# A nanobody against L-rhamnose mutarotase

The starting design is a 120-residue nanobody that meets its target, L-rhamnose mutarotase, with all three binding loops. CDR1 and CDR2 lie along a helix, while CDR3 reaches toward a strand and a tryptophan-bearing loop.

Target: MWEWPRVSKSIAQVLDLQNDPEIIAKYEEYHRNVWPEVIDALKGIGIERMEIFRIGNHLFMYCTVPDNFDPRLDFQSYTSSKRAEEWNDLMSTFQQKVPEAEESDWWTPMSLAFDSKWFE

Starting design: EVQLLESGGGEVQPGGSLRLSCAASGFNFSYALMSWYRQAPGKQREWVSEIDPNRPPKYAESVKGRFTISRDNAKNTLYLQMSSLRAEDTAVYYCAKISPGIYAESILHWGQGTLVTVKP

Predicted starting complex, target first:
């Protein structure tokens, strides 16, 4: 029996940390032992993988999601857990918006500028 | 569930003072990004002041030097001390909790509001 392969897409976002070495160190320490409810919430909305990279006080989040994932709807479902919402509140005490953020945004979504697959 | 209940509104003369309170429940108040908004009759709701655990309070230009936001984490209560009140400060004042997401937009949770009237 032949099965259709999964098709995935990527979502990229940026956010800053407050530019204080102690705050940055605490942020990273929390992410080495993330609350289980956060992981459960990410899996529950269908995120296949989430990575957060840092240089200085700048964060880059890269997610792999199913091709039918709608970021504006499906990320909103994330907050079904009180502990996951509490985690977001706690993380926000370390974070700050990038200058490019819209007034109502926290994480700032990025546009896809280049994909080598366009030329295959 | 996020619950916010404002109190302390009333009538006051120009130049007078009032202290607004916002009782909060349903979330970890000590992590929360809290703010005050106001809405005058016929106008859009406008941001007044904001406080978070790690940063100095912020104020709209129209209220700087006259209003002071503060929080009491032991009582889960947000305050707005208003002084040197003017007719243009007449509005319904709303307490708000900002709930950052993990994709773009934050969600704001609102109280019912408390009316402040500055009489001529």

All structures and outcomes here are computed predictions, with no experimental confirmation. Numbering runs sequentially along each chain and follows no antibody scheme. Residues belong to the binder unless labelled as the target's. Each variant is made from, and compared with, the template: the best design so far.

## CDR1, CDR3 and their neighbours

Y31 rests against target E86, D89 and L90, E105 grazes target S104 and D105, and H109 grazes target E85. How would Y31I/E105N/H109N fare?

Result: Likely far worse than the template, with no reliable placement on the target. Losing the broad tyrosine ring is a plausible cause, though it is not isolated.

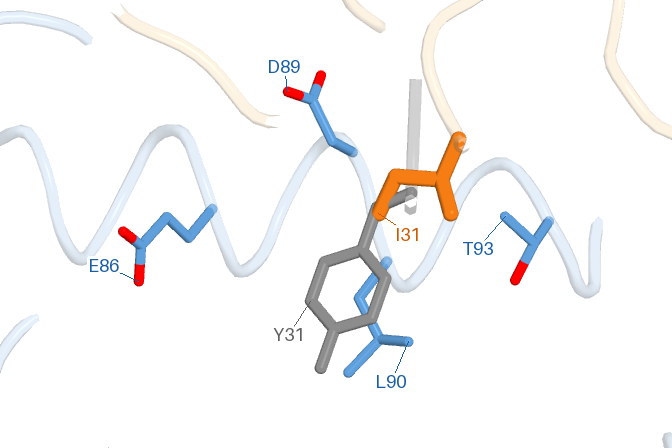
Y31I, with the old side chain gray, the new one orange, and target E86, D89, L90 and T93 blue. Only one of the repeated predictions is pictured each time, with dashes for its possible hydrogen bonds; the text goes by what most predictions agree on, which may be fewer bonds.

N28 hydrogen-bonds to target E86 and N54 to the backbone of target T93, while A104 touches target P109. Does N28T/N54H/A104G improve, impair or maintain binding?

Result: It is predicted to impair binding. T28 keeps its hydrogen bond but loses its packing, H54 loses its hydrogen bond, and G104 no longer reaches target P109. These small losses may add up.

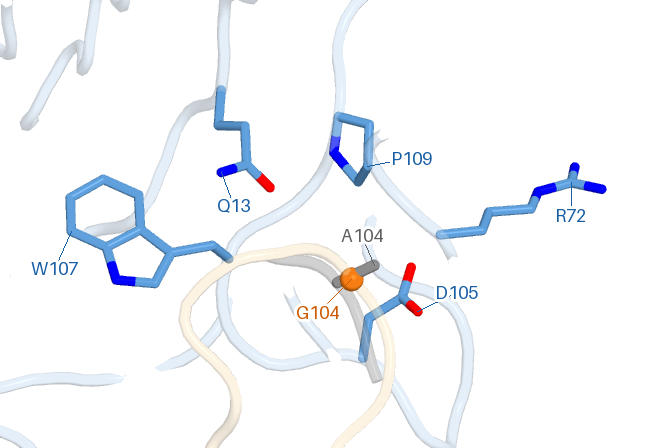
A104G beside target Q13, W107 and P109.

N54 bonds to target T93, P100 lies against target S92 and W106, and S106 pairs backbones with target S104. Does N54Q/P100M/S106L weaken or strengthen the grip?

Result: It weakens the predicted grip. M100 adds a backbone hydrogen bond to target N88, and L106 settles against target S104, D105 and W106, so the contacts do not explain the decline.

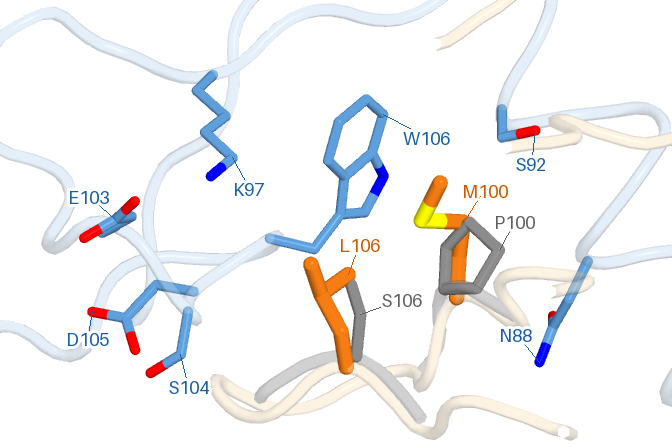
P100M/S106L with target N88, S92, S104, D105 and W106.

R55 touches target Q18, I102 sits against target F75 and Y78, and Y103 nestles among target I11, Q13, P71, F75 and P109. How would R55Y/I102M/Y103D fare?

Result: Likely far worse, and no convincing complex forms. One suspect is D103, which puts a charge where an aromatic ring met largely nonpolar neighbours.

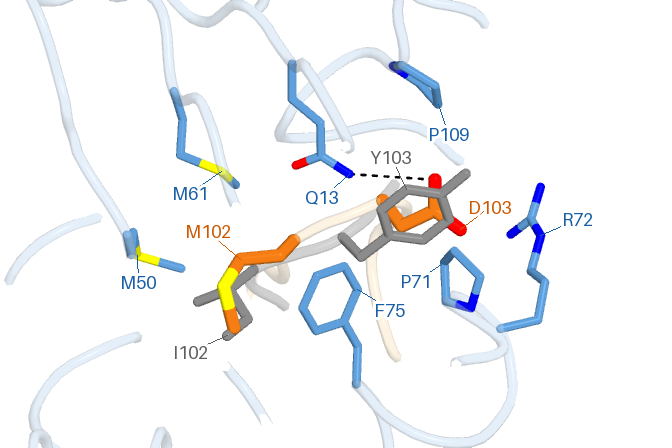
I102M/Y103D among target Q13, P71, F75 and P109.

P100L alone replaces the proline lying against target S92 and W106. Does it improve, impair or maintain binding?

Result: It is predicted to impair binding severely, leaving the binder's position uncertain. Proline restricts the backbone, and this template may rely on that to shape CDR3.

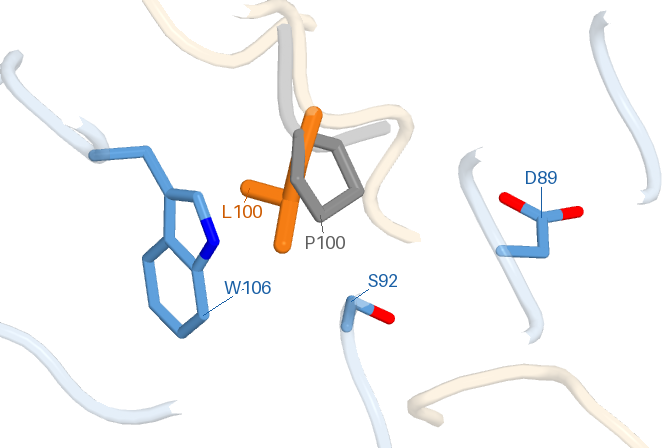
P100L near target D89, S92 and W106.

G26 brushes target K82, S99 hydrogen-bonds to target E85, and I102 contacts target F75 and Y78. Does G26Y/S99K/I102H tighten or loosen the grip?

Result: The predicted grip is much looser, with no dependable docking. A polar histidine may suit the aromatic patch poorly, but any of the substitutions could contribute.

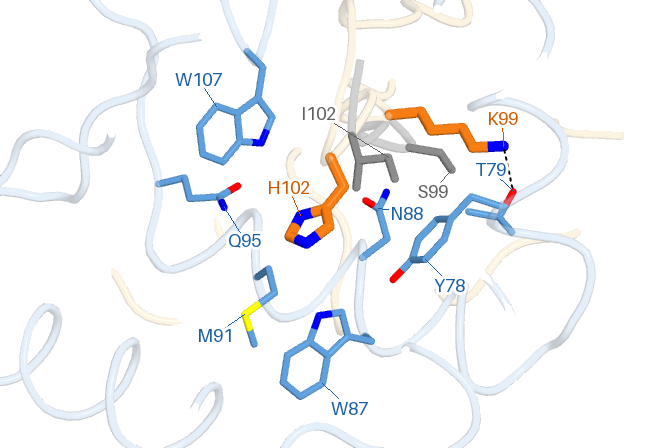
S99K/I102H with target Y78, T79, N88 and W107.

P53 leans on target T93, and E105 skims target S104 and D105. I102, beside target F75 and Y78, bonds through its backbone to target Q13. How would P53K/I102P/E105L fare?

Result: Likely far worse, without a trustworthy bound arrangement. Proline lacks a backbone NH and might distort CDR3 at position 102, although its effect is not separated from the others.

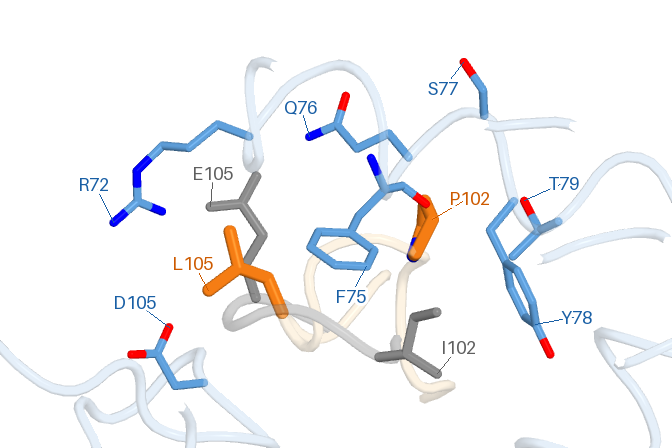
I102P/E105L laid onto the template's pose, near target R72, F75, Y78 and D105.

## CDR2 and the surface around target T93

P53T alone replaces the proline leaning on target T93. Does it improve, impair or maintain binding?

Result: It is predicted to improve binding, and this variant becomes the template. T53 still meets target T93, while N54 stops packing against it. The contacts offer no clear explanation, though a less constrained loop may help.

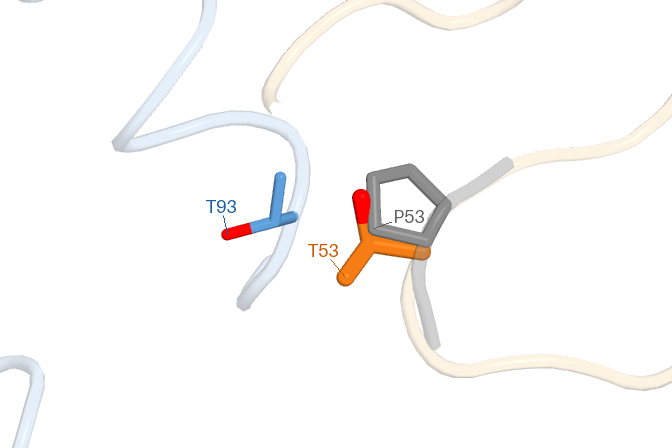
P53T beside target T93.

D52 has no steady partner, N54 bonds to the backbone of target T93, and R55 meets target Q18 and the backbone of target Q95. Does D52L/N54Y/R55H weaken or strengthen the grip?

Result: It strengthens the predicted grip, and all three substitutions enter the template. L52 covers target S92 and T93, Y54 spreads over target I23, T93 and F94, and H55 adds a hydrogen bond to target Q18. Burying more surface around the helix end probably helps.

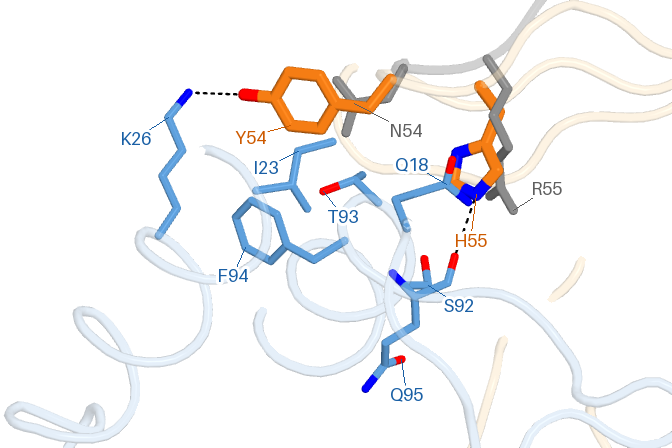
N54Y/R55H with target Q18, I23, T93, F94 and Q95.

H55 hydrogen-bonds to target Q18 and Q95, K97 forms salt bridges with target E85 and D89, and G101 grazes target N88 and W107. How would H55N/K97T/G101T fare?

Result: Likely far worse, with no reliable fit. Threonine cannot replace lysine's charge against the acidic helix, which is one possible cause.

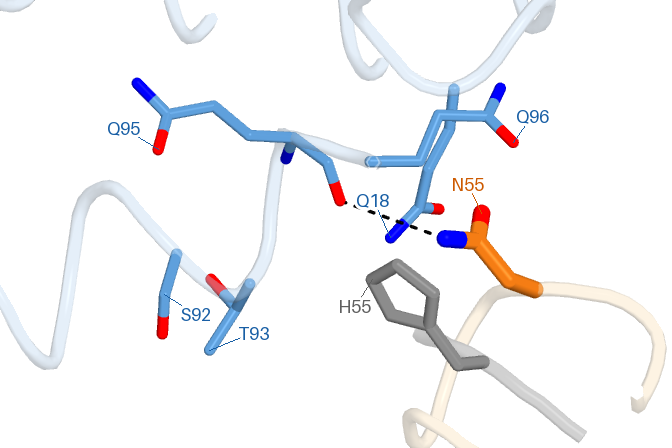
H55N near target Q18, T93 and Q95.

L52 covers target S92 and T93, Y54 meets target I23, T93 and F94, and S106 pairs backbones with target S104. Does L52N/Y54L/S106W improve, impair or maintain binding?

Result: It is expected to impair binding greatly. L54 keeps its partners and the new tryptophan gains contacts along target S104 to W106, but N52 hardly reaches the helix, and T53, H55 and K97 each lose an interaction. A loosened CDR2 may outweigh the gains.

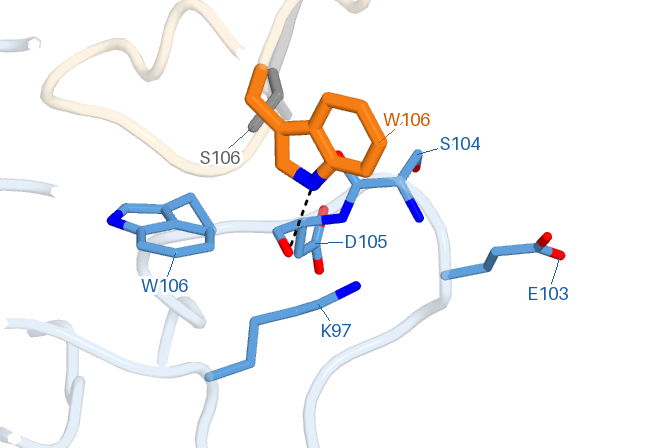
S106W against target S104, D105 and W106.

## The aromatic patch and the helix end

I102 lies against target F75 and Y78 and bonds through its backbone to target Q13. Does I102M tighten or loosen the grip?

Result: Neither, as the predicted grip is essentially unchanged, and the template keeps isoleucine. M102 also reaches target M50 and N88, but ordering a flexible side chain may offset that benefit.

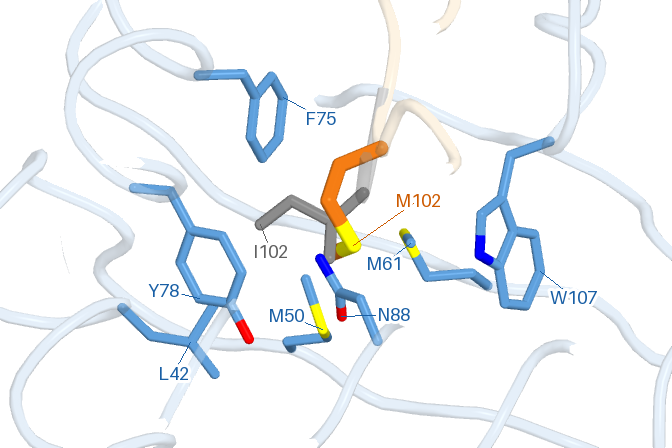
I102M among target M50, F75, Y78 and N88.

L52 rests on target S92 and T93. Were the binder to carry L52S, how would it fare?

Result: Likely far worse. S52 retains only target T93, T53 loses its packing there, and CDR1 contacts shift. This lone substitution suggests that leucine's nonpolar bulk helps seat the binder.

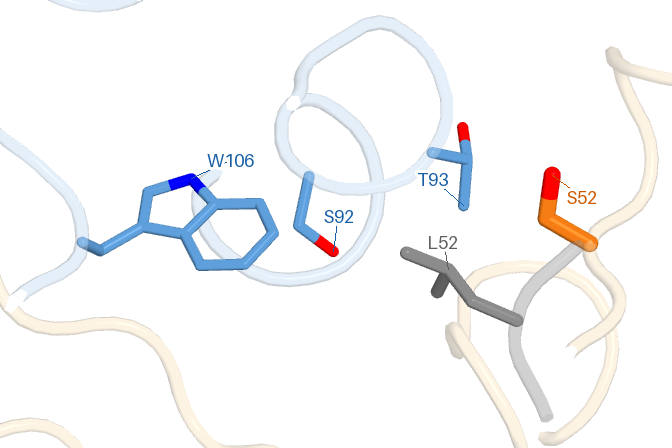
L52S with target S92, T93 and W106.

H55 hydrogen-bonds to target Q18 and Q95, Y103 sits among target I11, Q13, P71, F75 and P109, and E105 now forms a salt bridge with target R72. Does H55R/Y103F/E105L improve, impair or maintain binding?

Result: It is predicted to impair binding sharply. R55 lacks histidine's bond to target Q18, L105 cannot form the salt bridge, and F103 shifts toward target I47, C63 and F69. Y54 also loses packing, so both loops may be disturbed.

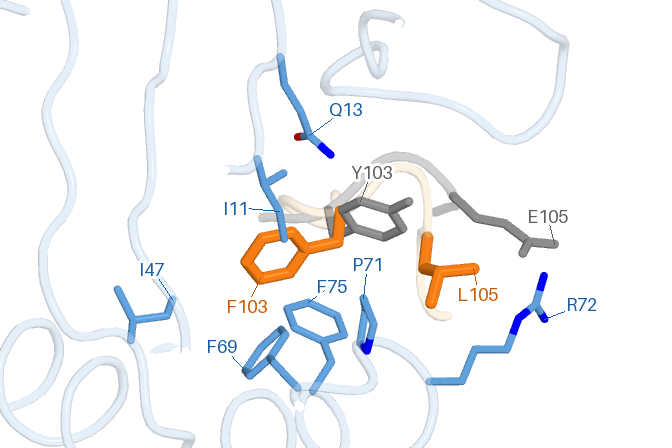
Y103F/E105L with target I11, I47, F69, P71 and R72.

## CDR3 and the CDR1 edge

G26 brushes target K82 and S99 hydrogen-bonds to target E85. P100 touches target S92 and W106, with a backbone bond to target N88. Does G26E/S99I/P100L weaken or strengthen the grip?

Result: It strengthens the modelled grip and becomes the template. E26 forms a salt bridge with target K82, I99 lies against target T79 and E85, and L100 holds on to target N88 and W106, while A104 loses several contacts. P100L was very damaging alone in the starting design, so its effect apparently depends on its companions or the remodelled CDR2.

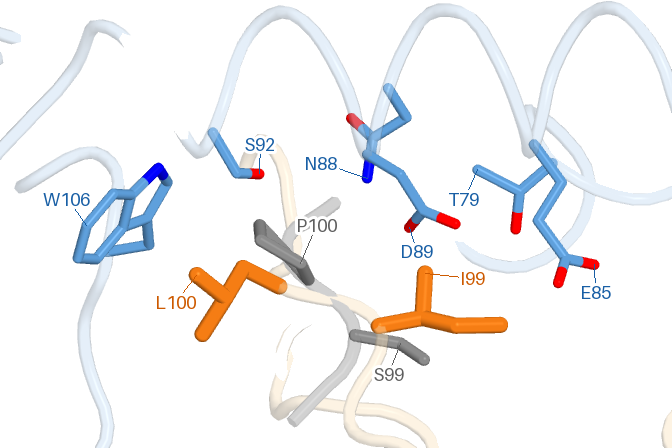
S99I/P100L beside target T79, E85, N88 and W106.

Y31 rests on target E86, D89 and L90, G101 skims target W106 and W107, and I102 meets target F75, Y78 and W107. How would Y31W/G101L/I102M fare?

Result: Likely on par with the template, which stays. W31 keeps the same partners, L101 reaches target Q76, and M102 adds target M50 and M61. Y103 slips off target I11 and trades packing on target Q13 for a backbone bond, so gains and losses may cancel.

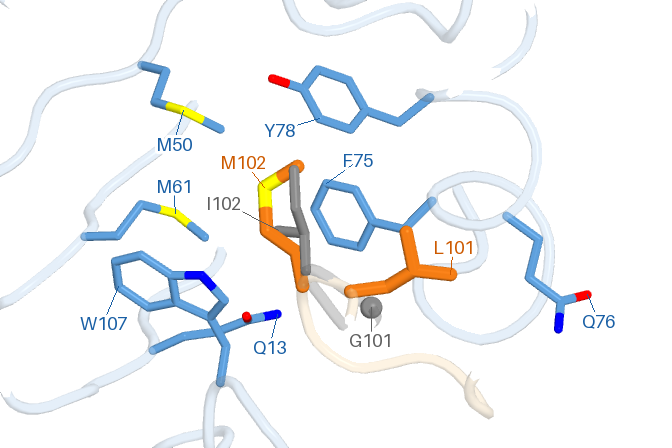
G101L/I102M with target M50, M61, F75, Q76 and Y78.

I99 lies against target T79 and E85. Does I99Y improve, impair or maintain binding?

Result: It is predicted to impair binding. Y99 keeps both partners and adds target N88, so the contacts leave the decline unexplained. The ring may be too bulky here.

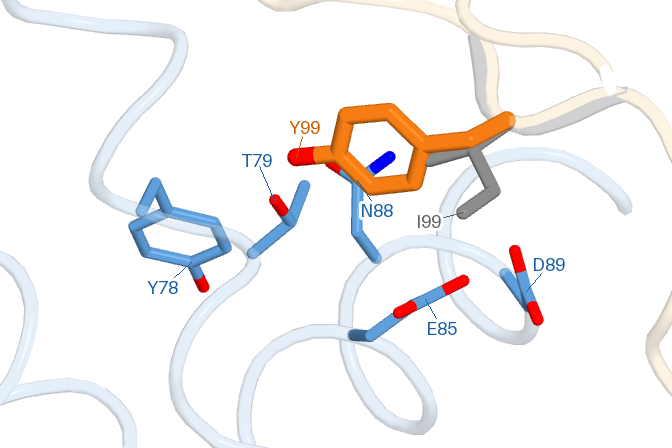
I99Y near target T79, E85 and N88.

E26 pairs with target K82, T53 touches target T93, and I102 meets target F75, Y78 and W107. Does E26G/T53E/I102M tighten or loosen the grip?

Result: Neither, by prediction, and the template stays. The salt bridge disappears, E53 still touches target T93, and M102 adds target M61 and a backbone bond to target Q13. The bridge may be dispensable, or its loss compensated.

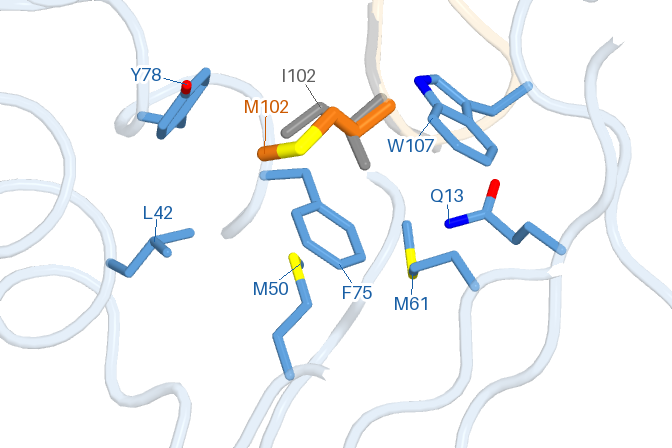
I102M with target Q13, M61, F75, Y78 and W107.

In this template, I102 sits against target F75, Y78 and W107. How would I102M fare on its own?

Result: Likely on par, so isoleucine remains. M102 adds target M50 and M61 and the backbone bond to target Q13 without evident benefit, suggesting that either nonpolar side chain serves.

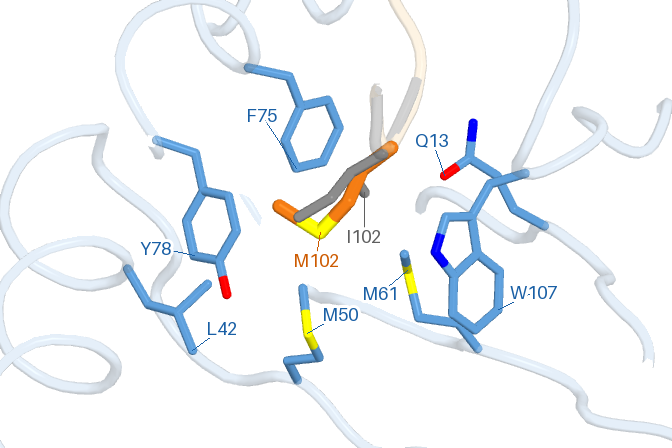
I102M among target Q13, M50, M61, F75 and Y78.

## The whole interface

The best design carries G26E/D52L/P53T/N54Y/R55H/S99I/P100L. It is predicted to bind far better than the start, with a confidently modelled interface.

Final design: EVQLLESGGGEVQPGGSLRLSCAASEFNFSYALMSWYRQAPGKQREWVSEILTYHPPKYAESVKGRFTISRDNAKNTLYLQMSSLRAEDTAVYYCAKIILGIYAESILHWGQGTLVTVKP

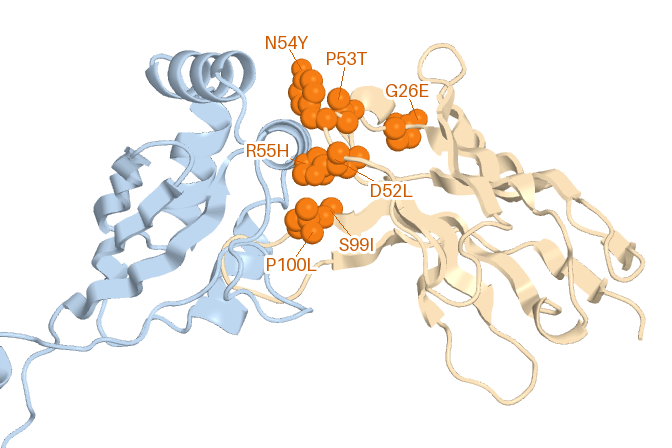
The final complex, with the target pale blue, the binder pale orange, and side chains that differ from the start as orange spheres.

The predictions favor a CDR2 that covers the helix end around target T93. Single substitutions support leucine over serine at position 52 and threonine over proline at 53. Y54, against target I23 and F94, and H55, bonded to target Q18, are supported only as part of a group.

Along the target's acidic helix, the favored designs keep an aromatic residue at 31 and a positive K97 facing target E85 and D89. E26 pairs with target K82 but appears optional. In CDR3, isoleucine is preferred to tyrosine at 99, isoleucine or methionine at 102 suits target F75, Y78 and W107, and Y103 occupies a largely nonpolar site. Leucine at 100 depends on its context.

The predictions argue against small polar residues at 52 and, less directly, against removing the charge at 97, placing histidine or proline at 102, or replacing Y103. Extra contacts alone are a poor guide, since several larger side chains touch more of the target without improving predicted binding.